# Editing a nanobody against a phosphomevalonate dehydratase small subunit-like protein

The target was a bacterial phosphomevalonate dehydratase small subunit-like domain-containing protein.

Target sequence: MVTRLDVRCVVSGKCSGQVIATTQSISFWGVVDPHTGTICDPRHELFGQSVSGKVLVFPEGKGSSTGSLIMLELVRRGKAPAAIVNVVTEPILATGPIVCKHFYKQEIPVVTIDRDGFAALQTGQTVTVDSDKGWITIEK

Starting nanobody, numbered sequentially along its chain: QLQLVESGGGLVQAGGSMRLSCAASRNSGIVIYGWHRQAPGKQRELVAKILLGEPDYADSVKGRFTISRDNTKNTVYLQMNSLKVEDTAVYYCAAFSLALQRIYWGQGTQVTVSS

All structures and effects on binding were computed, so they are plausible estimates rather than measurements.

## Phe96 to Ser and Gln101 to Ile

In the binder's CDR3 loop, Phe96 touched target Thr95 and Val99, while Gln101 contacted Ser65, Ile92 and Thr95 and hydrogen-bonded to Ser68 and Thr95. Editing both was predicted to weaken the interaction greatly. The mutant could not be placed reliably, perhaps because it lacked both an aromatic ring and a hydrogen-bonding amide. The starting nanobody remained the working design.

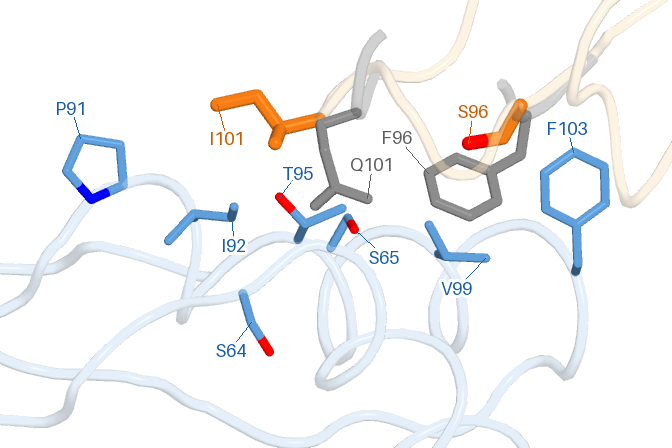
Phe96 to Ser and Gln101 to Ile on the earlier pose (old side chains gray, new orange), near target Ser65, Thr95 and Val99 (blue). Throughout, dashed lines are the polar contacts of just the one model drawn; the discussion ignores those that don't recur across predictions.

## Phe96 to Gln and Leu98 to Trp

This mutant made binder Phe96 polar and enlarged Leu98, which lay against target Ser65 and Leu69. It was expected to bind far less strongly than the working design. No dependable pose emerged. Glutamine may have been a poor partner for target Val99, or tryptophan too bulky.

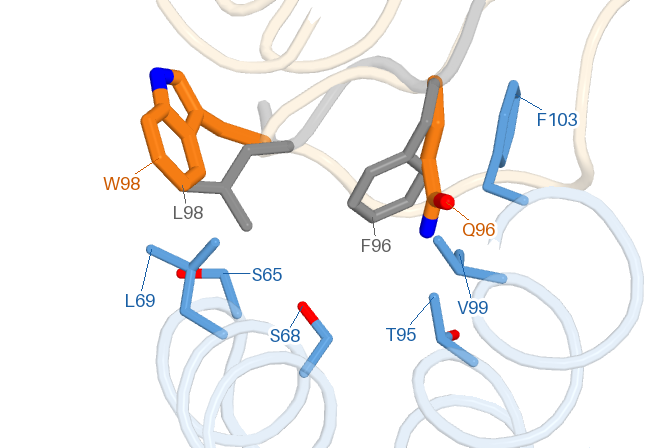
Phe96 to Gln and Leu98 to Trp on the earlier pose, near target Ser65, Leu69 and Val99.

## Phe96 to Met and Ile103 to Phe

Both CDR3 positions stayed hydrophobic here. Binder Ile103 had contacted target Ile98, Val99, His102 and Phe103. Modeling suggested that the binder lost much of its affinity. Its placement was uncertain, but the loss hinted that this helical surface required a particular shape as well as hydrophobicity.

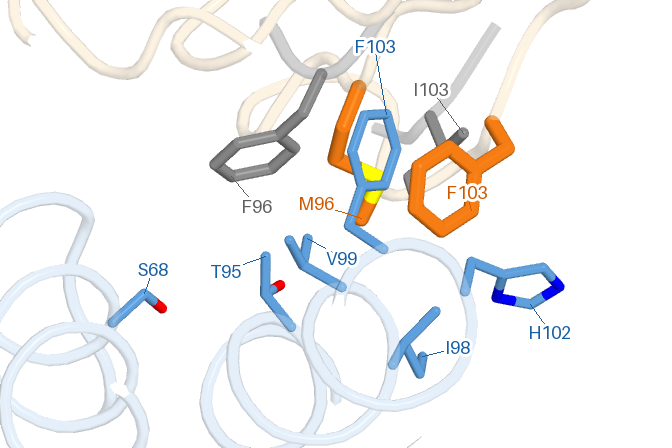
Phe96 to Met and Ile103 to Phe, near target Thr95, Val99 and His102.

## Ala95 to Leu and Ile103 to Trp

Binder Ala95, which only grazed target Phe103, was enlarged together with Ile103. The predicted interaction became much weaker. No trustworthy contacts could be assigned, though crowding by either larger side chain was plausible.

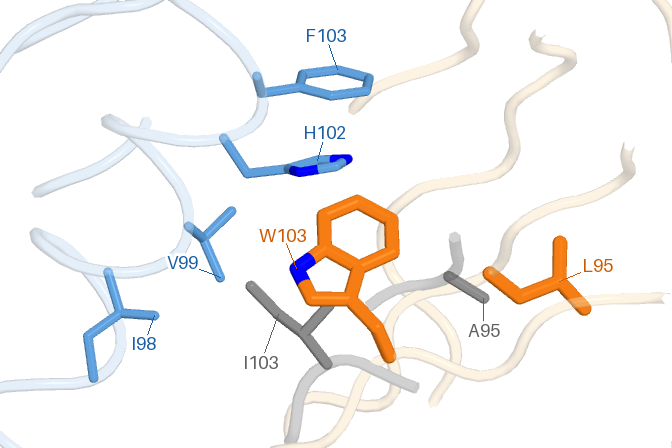
Ala95 to Leu and Ile103 to Trp, near target Val99, His102 and Phe103.

## Lys49 to Trp and Ala94 to Met

Lys49 in CDR2 rested against target Phe103 and Tyr104 and hydrogen-bonded to the Phe103 backbone. Ala94 in CDR3 also touched Phe103. The mutant was computed to bind far more weakly than the working design, with no clear pose. Tryptophan probably could not reproduce lysine's flexible reach, and methionine may have crowded the target's ring.

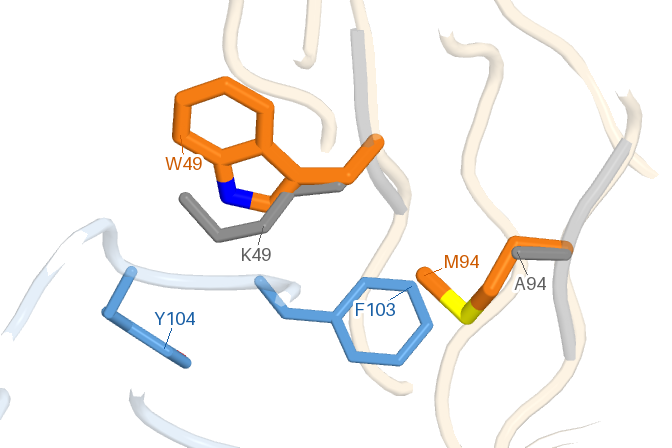
Lys49 to Trp and Ala94 to Met on the earlier pose, near target Phe103 and Tyr104.

## Ile32 to Tyr and Lys49 to Arg

Ile32 in CDR1, which contacted target Leu72 and Phe103, became aromatic, while binder position 49 kept its positive charge. Modeling suggested that the binder lost affinity, though less severely than in the preceding mutants. The pose was unresolved, but either larger side chain might have fitted poorly beside target Phe103.

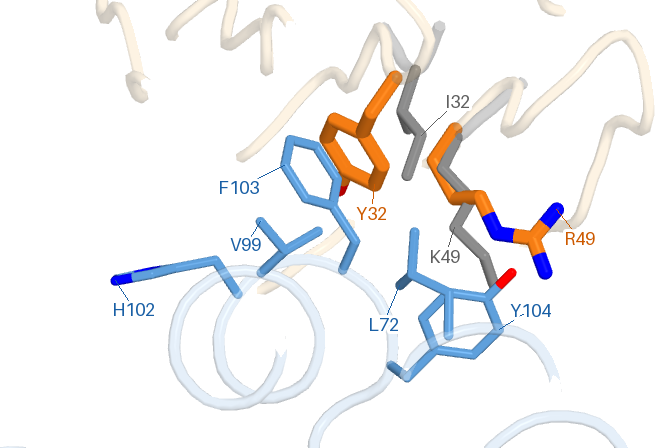
Ile32 to Tyr and Lys49 to Arg on the earlier pose, near target Leu72, Phe103 and Tyr104.

## Ile32 to Arg and Ile103 to Leu

Both binder isoleucines touched target Phe103. Replacing them was predicted to weaken the interaction sharply, and no reliable complex resulted. Burying a charge among hydrophobic residues was a likely cost, although leucine's different branching could also have mattered.

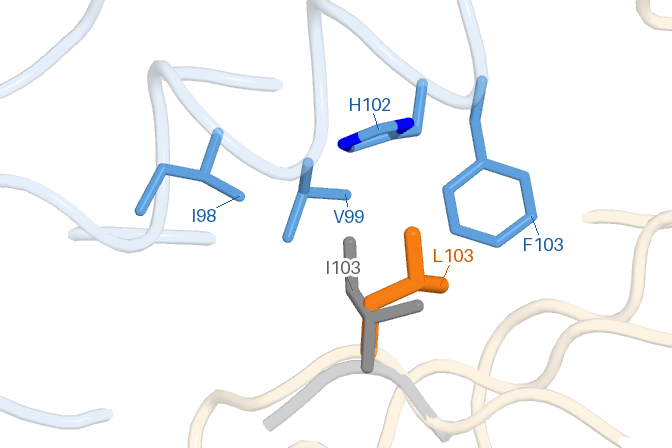
Ile103 to Leu on the earlier pose, near target Val99, His102 and Phe103.

## Leu51 to Pro and Phe96 to Met

Leu51 in CDR2 made only glancing contact with target Tyr104, whereas Phe96 sat against Thr95 and Val99. Expected binding fell far below that of the working design, leaving the pose uncertain. Proline may have distorted CDR2, but this mutant also lacked the ring at 96, as had earlier weak ones.

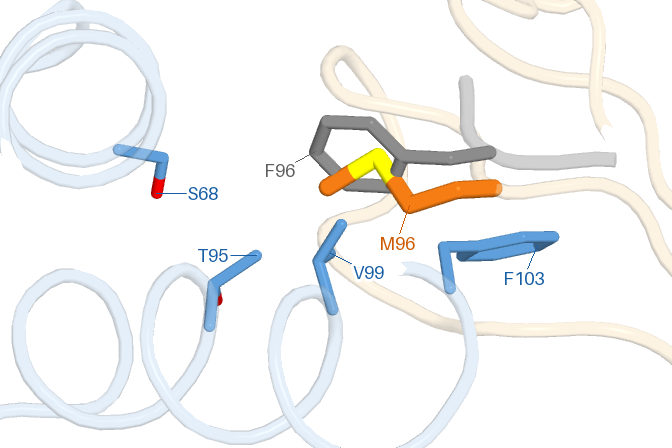
Phe96 to Met, near target Ser68, Thr95 and Val99.

## Ile32 to Tyr and Ala95 to Trp

Large aromatic residues replaced binder Ile32 and Ala95, both bordering target Phe103. Modeling indicated a large loss of affinity. No convincing pose was found, possibly because the new rings took space that the target's ring needed.

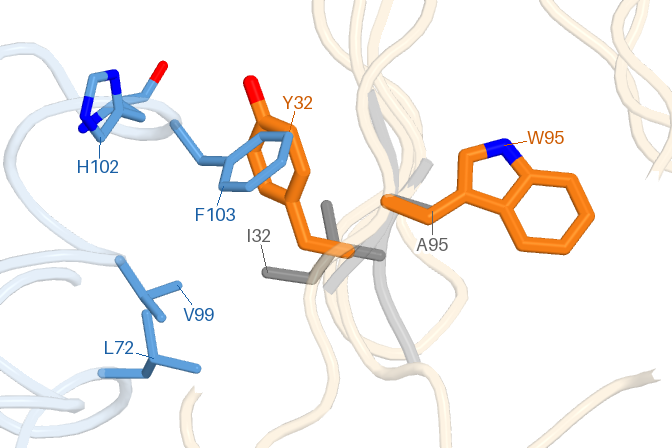
Ile32 to Tyr and Ala95 to Trp on the earlier pose, near target Leu72 and Phe103.

## Ile32 to Gly and Gln101 to Lys

One edit removed the binder side chain touching target Leu72 and Phe103, and the other replaced the amide bonded to Ser68 and Thr95. Together they greatly weakened the computed interaction. New contacts could not be established. Glycine may have left a cavity, and lysine's side chain, unlike glutamine's, could not accept hydrogen bonds.

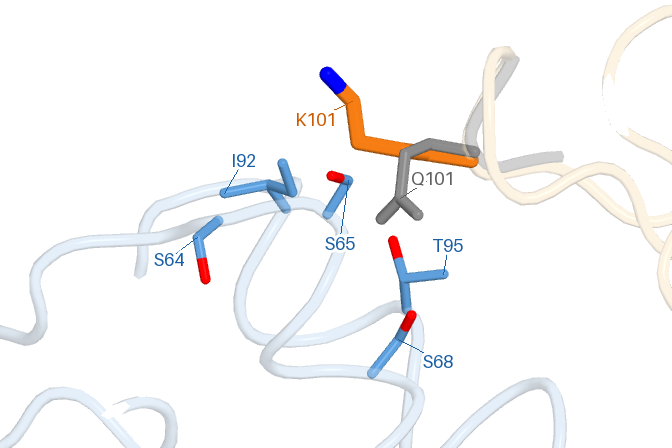
Gln101 to Lys on the earlier pose, near target Ser68, Ile92 and Thr95.

## Leu52 to Arg and Gly53 to Glu

Neither Leu52 nor Gly53, both in CDR2, had a persistent target contact. The mutant was predicted to bind more strongly than the working design, and replaced it. Arg52 just brushed target Leu69, Glu53 found no lasting partner, and binder Gln101 lost its hydrogen bond to target Thr95. These contacts did not explain the gain.

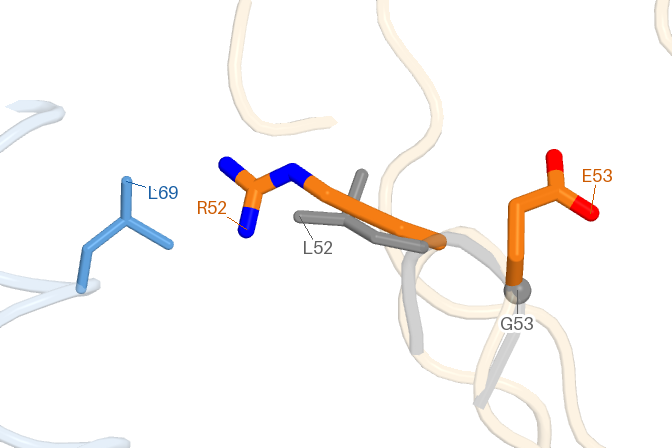
Leu52 to Arg and Gly53 to Glu, with target Leu69.

## Ile32 to Trp and Ile103 to Tyr

The binder's two isoleucines flanking target Phe103 both became aromatic. Modeling suggested a steep loss of affinity, so neither edit was kept. The mutant had no well-defined pose, and excess bulk was again a reasonable inference.

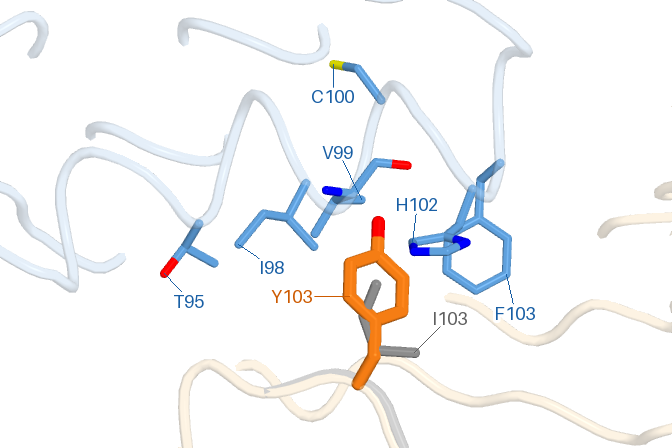
Ile103 to Tyr on the earlier pose, near target Ile98, Val99, His102 and Phe103.

## Ile32 to Leu and Leu98 to Ser

Binder Ile32 touched target Leu72 and Phe103, and Leu98 touched Ser65 and Leu69. The two edits were predicted to strengthen the interaction, and both entered the working design. Leu32 retained only the Phe103 contact and Ser98 only the Leu69 contact. Leucine's shape may have suited position 32 better, but the reduced contacts offered no clear explanation.

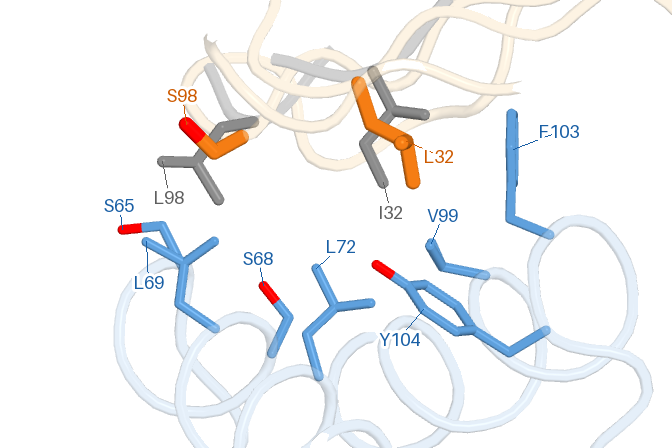
Ile32 to Leu and Leu98 to Ser, near target Leu69, Leu72 and Phe103.

## Glu54 to His and Ser98 to Leu

Glu54 in CDR2 formed a salt bridge with target Arg76, and Ser98, here reverted to leucine, touched Leu69. The mutant was expected to bind more strongly, and became the working design. His54 lay against target Arg76, and Leu98 again reached Ser65 as well as Leu69. Binder Leu32 and Leu51 gained contact with target Leu72, while Ile103 lost contact with Ile98. Broader packing may have outweighed the lost salt bridge, though neither edit could be credited alone.

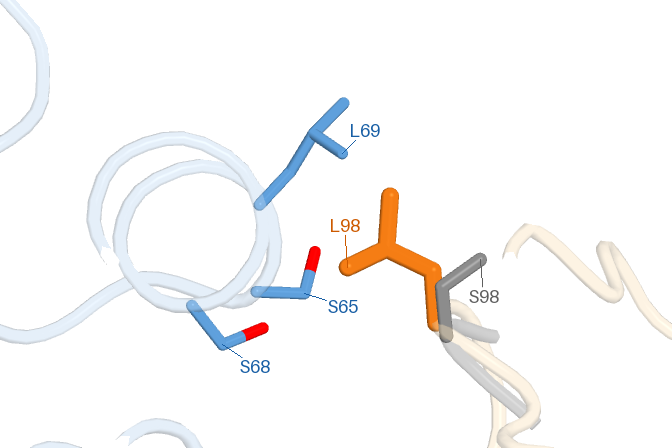
Ser98 to Leu, near target Ser65, Ser68 and Leu69.

## Leu32 to Phe and Arg52 to Tyr

Binder Leu32 contacted target Leu72 and Phe103, and Arg52 by now rested on Leu69. Modeling suggested that making both aromatic cost much affinity, and the edits were dropped. The pose was unreliable. As with the other rings tried at 32, crowding was plausible, but Tyr52 may have contributed.

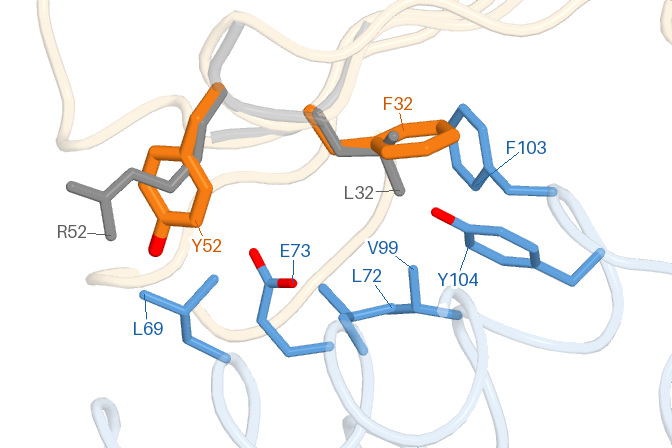
Leu32 to Phe and Arg52 to Tyr on the earlier pose, near target Leu69, Leu72 and Phe103.

## Ile32 to Leu, Leu52 to Arg, Gly53 to Glu and Glu54 to His

The best design overall carried these four edits: QLQLVESGGGLVQAGGSMRLSCAASRNSGIVLYGWHRQAPGKQRELVAKILREHPDYADSVKGRFTISRDNTKNTVYLQMNSLKVEDTAVYYCAAFSLALQRIYWGQGTQVTVSS

It was predicted to bind far better than the starting nanobody, with moderate confidence in its interface. In that model, binder Gln101 again hydrogen-bonded to target Thr95.

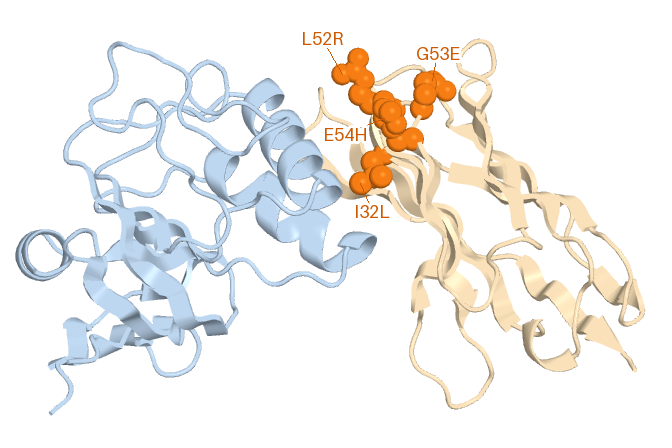
The final complex, with the target pale blue, the binder pale orange and the changed side chains as orange spheres.

The predictions favored a binder that surrounded target Phe103 with closely fitting side chains: leucine or isoleucine at 32, leucine at framework position 46, alanine at 94 and isoleucine at 103. Binder His36 and Lys49 added hydrogen bonds to the target backbone at His102 and Phe103, respectively. Along the helices, the favored design placed aromatic Phe96 against target Thr95 and Val99, and the Gln101 amide beside Ser68 and Thr95.

Binder positions 52 to 54 and 98 tolerated change, ending with Arg52 and Leu98 on target Leu69 and His54 on Arg76. Because edits came in pairs, rules for single positions remained tentative. The predictions nevertheless argued against replacing Lys49, Phe96, Gln101 or Ile103, enlarging Ala94 or Ala95, or putting an aromatic residue, arginine or glycine at 32.